Interviewer: The target is the bacterial pyruvoyl-dependent arginine decarboxylase AaxB: MQQWQEITVGPAEPPFPAMRRLTLGAGVGVAPFELVAFDRALRAAGFADYNLVRISSIVPPGVIIRPQVELPKGFPLPIAYGVLTSHQQGERIAAAVAVALPTDSQAIGVIMEVSGSMTRREAHAQAEAMAELAMHDRHLSIARIEVVAVEAIVEQFTSVFAGAALW

The starting minibinder is: SKDEKFLKEAIKLTEKLQKELEKARKELEKSPGDKEAIANANEAQNDLDWAVVGTKYLYNKVKAQ

This is the structural model for those sequences.
């Protein structure tokens, strides 16, 4: 069996190239349809034109934070995120993501996310606290923490999204 | 479809980035120890690698339709 006819990656090929850049974004979307509310939240967060590939919580060493993703539209985008979409009118919902980067440039960082029936301040504080604990558990000192958070009072379908993309 | 349009644009970008990588490698050959030339070639390679991954992704998505 040999490399053939398809544009198929081999078994040992990593799923993505080196992820050297990190972008945070958060957004709210409101719409009469659930998926449209989510799409609008992604647009406000700066991630709408990508196919999201969910990752868990690890930042590779040496990333540089960038204000926006600059990959071509339609590309797969590795991203850790918190999201909640609700139709319960009047409910207060929020999402946040926190990124902790280590003082040691050769060490990993962490991403923590939260969403739920809470205020933006509560989501921000929880995501930050989770990132601090995750770094402490790894015996990593923190050079910086970046947090983005949003909240909304639900009307129609409302989606809150907060994410950290690696690219 | 929108995916087909994205694929066409991704192919164009990949071809451009292949040429840019070639240029960066030629500049590195002129100055093999130059840190800026090394960094430029590494960045050009990373950009091309992303374009290849994204183009393969879009190609497979279009073909599955």
């Amino acid at each position: 069996m040999q490399q053939w006819q398809e544009i198929t990656v081999g078994p040992a090929e990593p799923p993505f190239p080196a992820m050297r850049r990190l972008t945070l974004g958060a957004g709210v979307g409101v719409a009469p349809f659930e998926l449209v509310a989510f799409d609008r939240a992604l647009r406000a967060a700066g991630f709408a034109d990508y196919n999201l590939v969910r990752i868990s919580s690890i930042v590779p060493p040496g990333v540089i934070i960038r204000p926006q993703v600059e990959l071509p539209k339609g590309f797969p985008l590795p991203i850790a995120y918190g999201v909640l979409t609700s139709h319960q009118q009047g409910e207060r919902i929020a999402a946040a993501v926190a990124v902790a980067l280590p003082t040691d440039s050769q060490a990993i960082g962490v991403i923590m996310e939260v969403s739920g029936s809470m205020t933006r301040r509560e989501a921000h504080a929880q995501a930050e606290a989770m990132a601090e604990l995750a770094m402490h558990d790894r015996h990593l000192s923190i050079a910086r923490i970046e947090v983005v958070a949003v909240e909304a009072i639900v009307e129609q379908f409302t989606s809150v999204f907060a994410g950290a993309a690696l690219w | 479809s929108k995916d087909e349009k994205f694929l066409k644009e991704a192919i164009k970008l990949t071809e451009k980035l292949q040429k840019e990588l070639e240029k960066a490698r030629k500049e590195l050959e002129k100055s093999p120890g130059d840190k800026e030339a090394i960094a430029n070639a590494n960045e050009a390679q990373n950009d091309l690698d992303w374009a290849v991954v994204g183009t393969k992704y879009l190609y497979n998505k279009v073909k599955a339709q």

Designer: Every structure and effect here comes from computational prediction, not measurement.

Interviewer: Does the L13Y+N46Y variant bind more tightly than the starting design?

Designer: Yes, it is predicted to, and both mutations carry forward. Binder Tyr13 rests on target Pro72, as leucine did. Binder Asn46 hydrogen-bonded to target Arg21 and the Ala18 backbone; the larger Tyr46 lies against target Pro17, Arg20, Arg21 and Trp167, bonding to the backbones of Arg20 and Trp167. Binder Glu43 also gains a salt bridge to target Arg21. Neither mutation can take the credit alone.

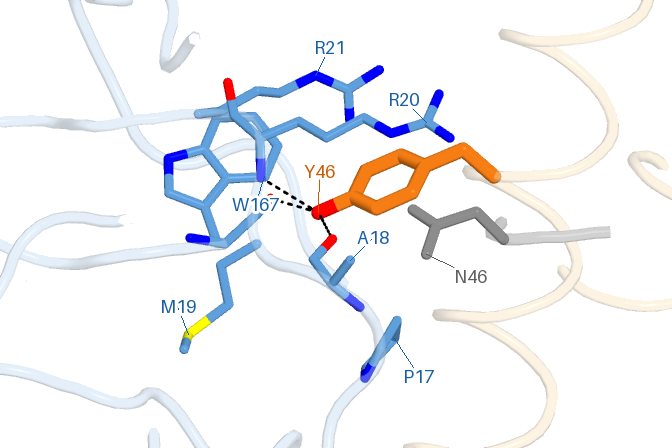
N46Y is shown with the old side chain gray, the new one orange, and target residues including Pro17, Arg20, Arg21 and Trp167 blue. Only one of the repeated predictions is pictured each time, with dashes for its possible hydrogen bonds; some don't hold up in repeat predictions, and the text doesn't count them.

Interviewer: Good or bad for binding: N42D?

Designer: Good, by prediction, so it joins the best design so far. Binder Asn42 only grazed target Arg20. Aspartate, similar in size but negatively charged, forms a salt bridge with it, which probably explains the gain.

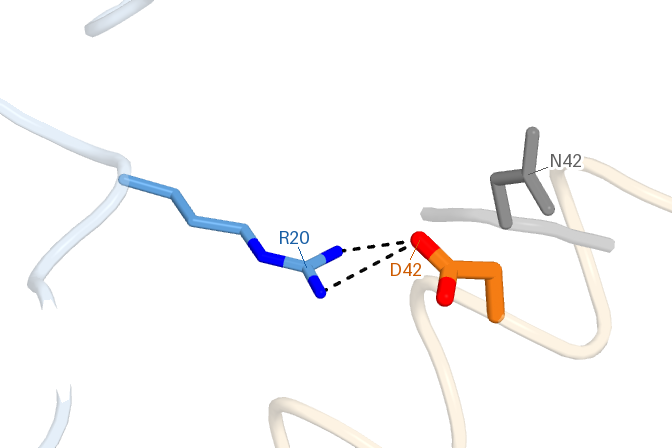
N42D is shown beside target Arg20.

Interviewer: Is Y57F harmful or helpful to the complex?

Designer: Neither; it is modelled as roughly neutral, and binder Tyr57 stays. Both rings sit against target Asn51 and Pro76, suggesting that the hydroxyl adds little.

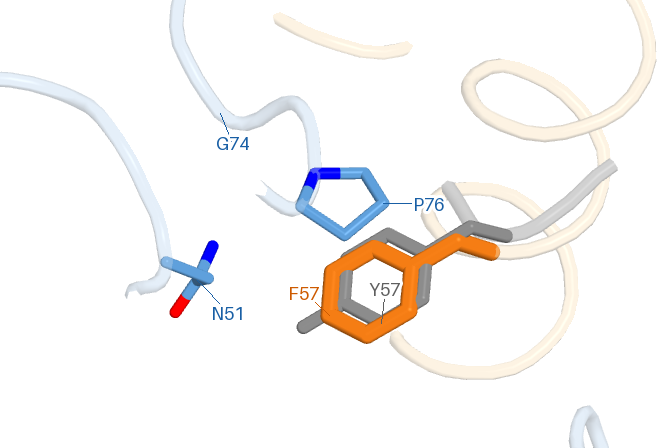
Y57F is shown with target Asn51, Gly74 and Pro76.

Interviewer: Should I be worried or hopeful about D47G+Y57H?

Designer: Worried: binding is predicted to worsen greatly, so neither is kept. Glycine removes binder Asp47's salt bridge to target Arg21 and may loosen the second helix. Binder His57 still touches target Pro76, but hydrogen-bonds to Asn51 where tyrosine packed against it. Either change could be responsible.

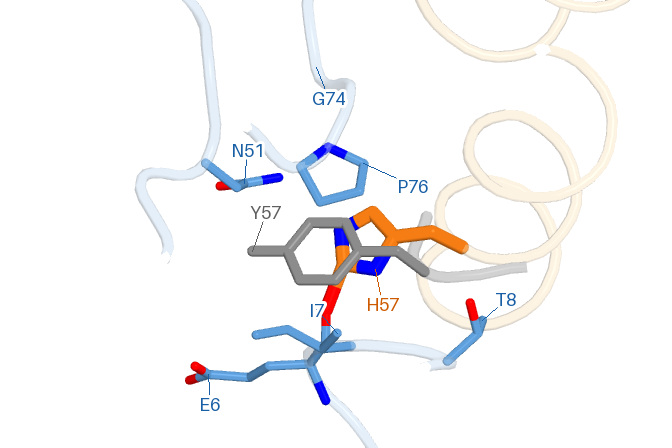
Y57H is shown with target residues including Asn51, Gly74 and Pro76.

Interviewer: Could you check whether Y57E gives the target a stronger partner than the best design so far?

Designer: It gives a weaker one in the prediction and is dropped. Glutamate keeps the contact with target Pro76 but loses Asn51. A flexible, charged chain probably covers this patch less well than a ring.

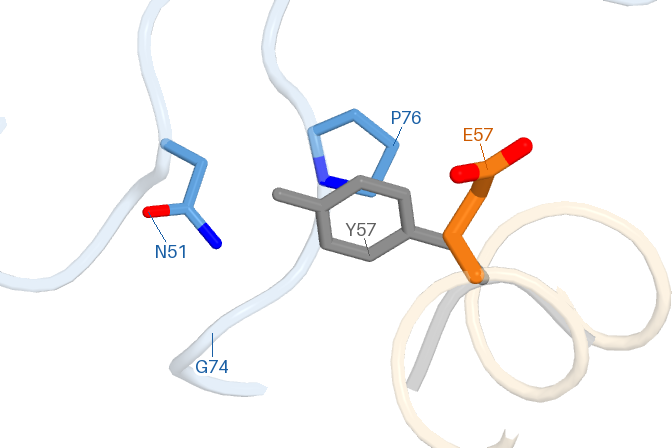
Y57E is shown with target Asn51, Gly74 and Pro76.

Interviewer: Any binding benefit from K61R?

Designer: No predicted benefit and no harm, so binder Lys61 stays. Its hydrogen bond to target Asn51 gives way to a glancing contact, which suggests that the bond matters little.

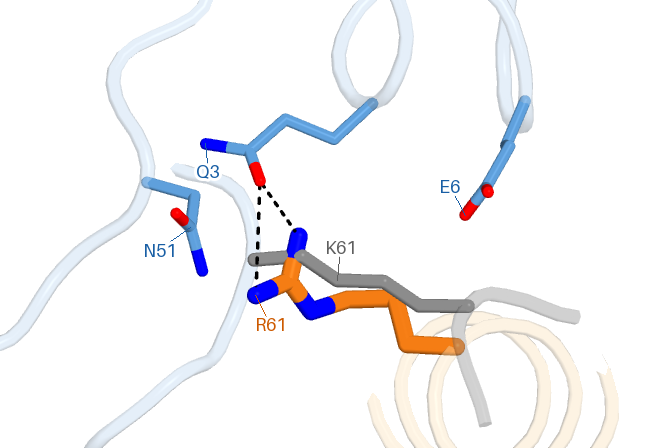
K61R is shown with target Gln3, Glu6 and Asn51.

Interviewer: Does D47S+Y57H bind more tightly than the best design so far?

Designer: No, it is computed to bind far less tightly and is set aside. Binder Ser47 replaces the salt bridge to target Arg21 with a hydrogen bond, while binder His57 again bonds to target Asn51 and touches Pro76. Both steps containing histidine fare badly, which casts suspicion on it without isolating it.

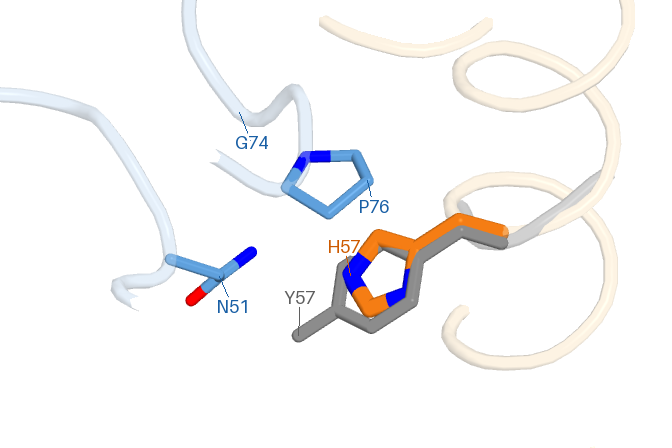
Y57H is shown beside target Asn51, Gly74 and Pro76.

Interviewer: Is F6Q+N60W good or bad for binding?

Designer: Very bad, the prediction says, and both are discarded. On the binder's first helix, Phe6 covered target Lys73 and Gly74, whereas glutamine reaches only Lys73. Binder position 60 makes no lasting target contact before or after. Losing the ring against that loop is a plausible cause, though the tryptophan could contribute.

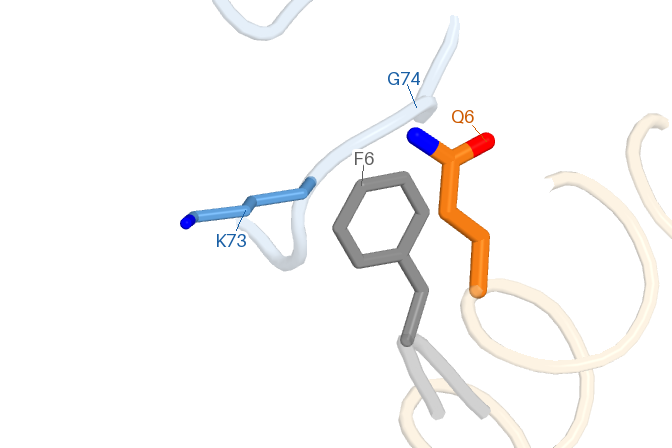
F6Q is shown with target Lys73 and Gly74.

Interviewer: Does V53M harm or help the complex?

Designer: It is predicted to help, and it carries forward. Binder Val53 touched target Phe16 and Pro17; the longer methionine keeps both and reaches Pro76, probably filling the nonpolar space between them better. Binder Tyr46 and Trp50 also pick up hydrogen bonds to the target's Ala18 backbone.

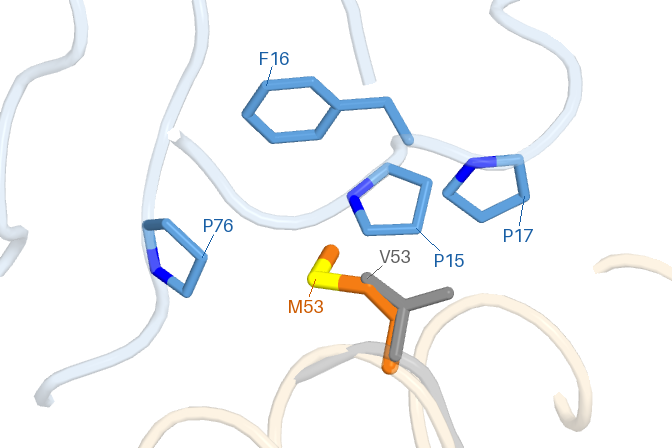
V53M is shown with target Pro15, Phe16, Pro17 and Pro76.

Interviewer: Should Y46P+L58V worry or encourage me?

Designer: It should worry you: predicted binding falls sharply, and the pair is rejected. Proline loses binder Tyr46's hydrogen bonds to the target backbone, touches only target Arg20, and may distort the helix. Shortening binder Leu58 to valine keeps target Phe75 but loses Gly74. The salt bridges from binder Asp42 and Glu43 also disappear, so there are several possible causes.

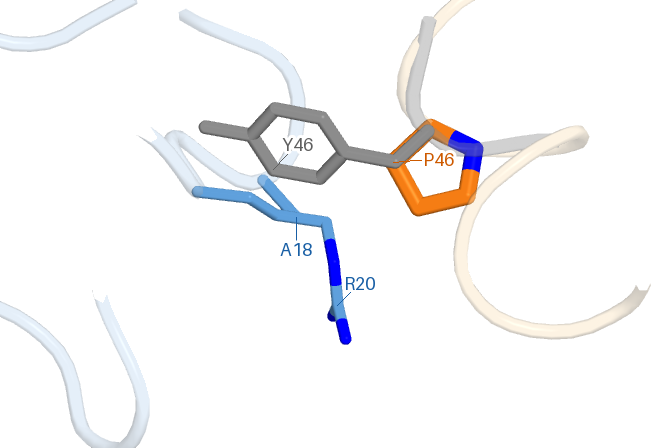
Y46P is shown with target Ala18 and Arg20, the old binder laid onto the new pose.

Interviewer: Could you tell me whether L58K makes a stronger partner?

Designer: It makes a much weaker one, as modelled, so binder Leu58 stays. Lysine still touches target Phe75 and bonds to the Lys73 backbone, but binder Phe6 and Ala10 lose their hold on that loop. A charge seems to disrupt this nonpolar cluster.

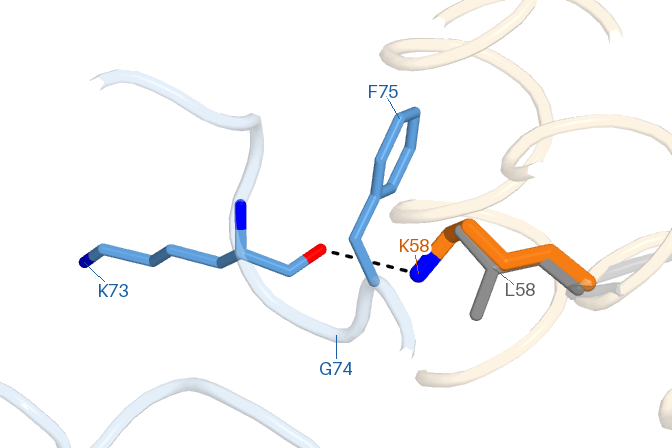
L58K is shown with target Lys73, Gly74 and Phe75.

Interviewer: Does binding benefit from G54S?

Designer: No, it is a large predicted liability, and binder Gly54 remains. Glycine just brushed target Phe75 and Pro76. Serine presses against them, while binder Tyr46 loses its contacts with target Ala18 and its packing on Trp167. Even a small side chain may crowd this spot and shift the helix.

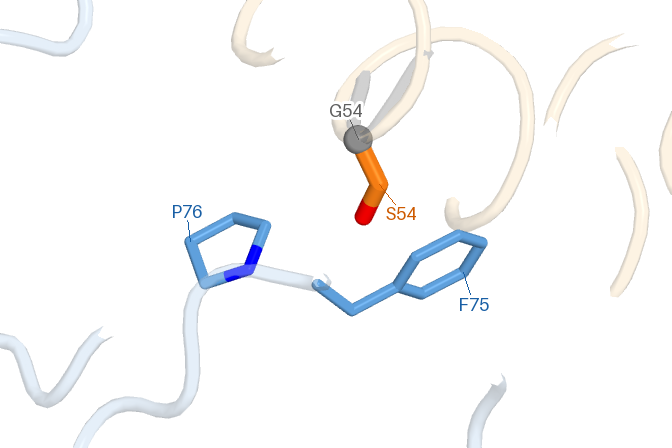
G54S is shown with target Phe75 and Pro76, the old binder laid onto the new pose.

Interviewer: Does the Y57Q variant hold the target more tightly?

Designer: No, far less tightly by prediction, so it is dropped. Binder Tyr57 now contacts target Pro14, Asn51 and Pro76, and glutamine retains only Pro76. Binder Trp50 also loses its hydrogen bonds to the target backbone. Since glutamine is uncharged, the missing ring looks like the problem it shares with glutamate.

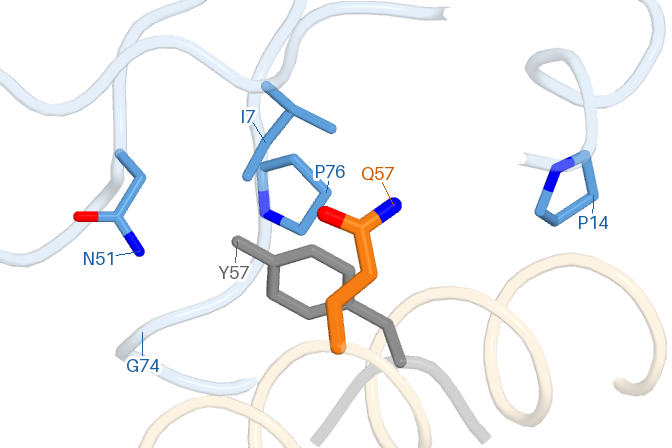
Y57Q is shown with target residues including Pro14, Asn51 and Pro76.

Interviewer: Good or bad for binding: D47N?

Designer: Neither, in the prediction, and binder Asp47 stays. Asparagine trades the salt bridge with target Arg21 for a hydrogen bond, so a similarly shaped polar group seems sufficient.

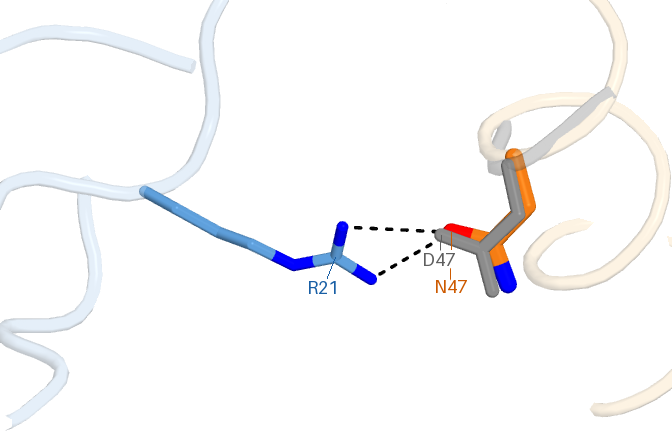
D47N is shown beside target Arg21.

Interviewer: Is Y46N+Y57F harmful or helpful?

Designer: It is computed as roughly neutral and is not adopted. Binder Asn46 keeps the bond to target Ala18 and the contact with Arg20, but gives up Arg21 and Trp167. Binder Phe57 holds target Asn51 and Pro76 while losing Pro14. The contacts don't explain why this costs so little, and it cautions against crediting Tyr46 alone for the first step.

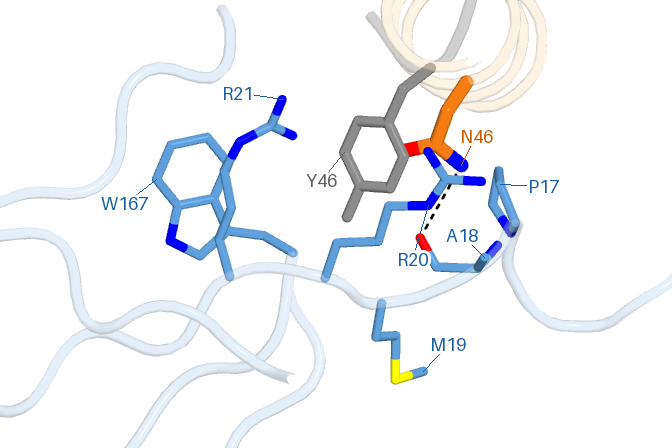
Y46N is shown with target residues including Ala18, Arg20, Arg21 and Trp167.

Interviewer: Is Y13F+Y57D cause for worry or hope?

Designer: Worry: binding is expected to be much worse, so neither is kept. Binder Phe13 preserves tyrosine's contact with target Pro72, but binder Asp57 loses target Pro14 and Asn51, keeping only Pro76. Given the other polar replacements there, aspartate is the likelier cause.

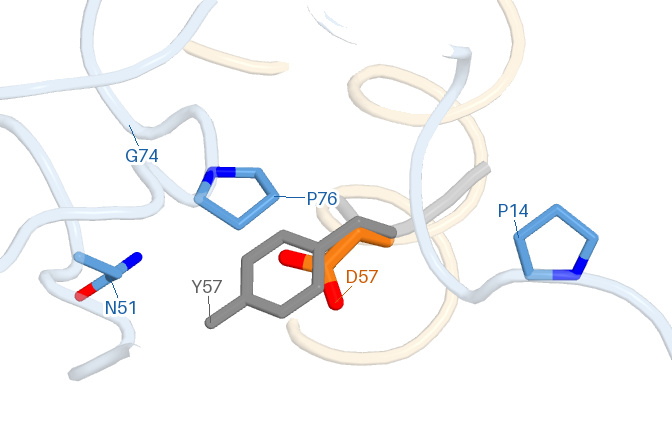
Y57D is shown with target Pro14, Asn51, Gly74 and Pro76.

Interviewer: Could you check whether D42W+L58Q gives the target a stronger partner?

Designer: It gives a far weaker predicted partner and is discarded. Binder Trp42 loses the salt bridge to target Arg20 and finds no stable contact instead. Binder Gln58 swaps leucine's packing on target Gly74 and Phe75 for a hydrogen bond to the Gly74 backbone. Both losses plausibly matter.

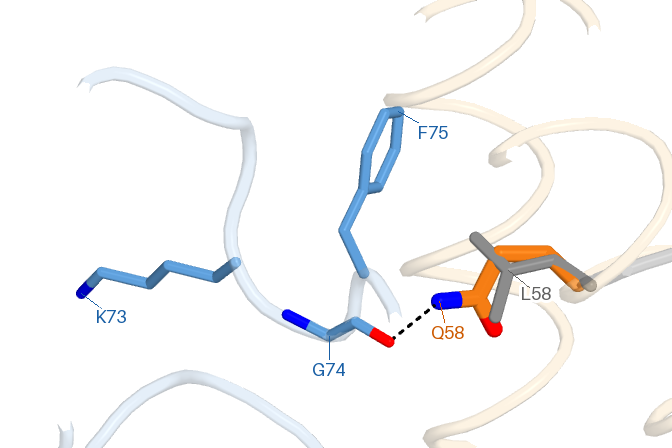
L58Q is shown with target Lys73, Gly74 and Phe75, the old binder laid onto the new pose.

Interviewer: Which design comes out best overall?

Designer: The one carrying L13Y+N42D+N46Y+V53M, which is predicted to bind far better than the start, with a confidently modelled interface: SKDEKFLKEAIKYTEKLQKELEKARKELEKSPGDKEAIANADEAQYDLDWAVMGTKYLYNKVKAQ

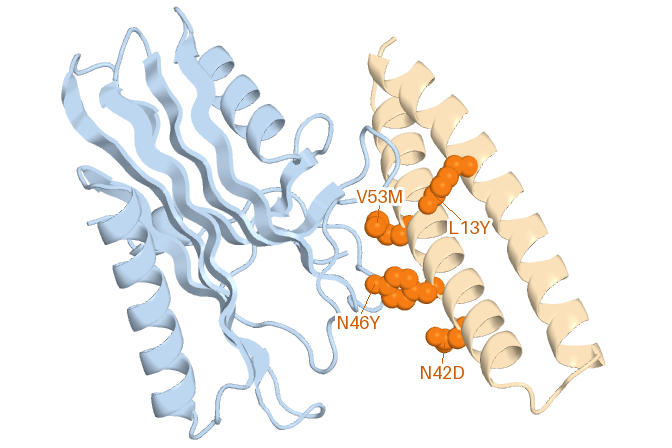
The final complex shows the target pale blue, the binder pale orange and the changed side chains as orange spheres.

Interviewer: What does this target want from a binder?

Designer: The predictions favor a second helix that meets target Arg20 and Arg21 with acidic residues at binder positions 42, 43 and 47, though asparagine also serves at 47. Binder position 46 accepts tyrosine or, at least alongside Phe57, asparagine.

Further along, they favor nonpolar packing. Binder Trp50, never varied, lies against target Phe16, Pro17, Leu71, Pro78 and Trp167. Binder Met53 reaches target Pro76, and tyrosine or phenylalanine at 57 covers target Asn51 and Pro76. Binder Phe6, Ala10, Tyr13 and Leu58 hold the target loop from Pro72 to Phe75.

They argue against enlarging binder Gly54, putting a charge at 58, or replacing the ring at 57 with an acid or amide. Glutamine at 6 or 58, histidine at 57 and proline at 46 also look risky, although each appears only alongside another mutation.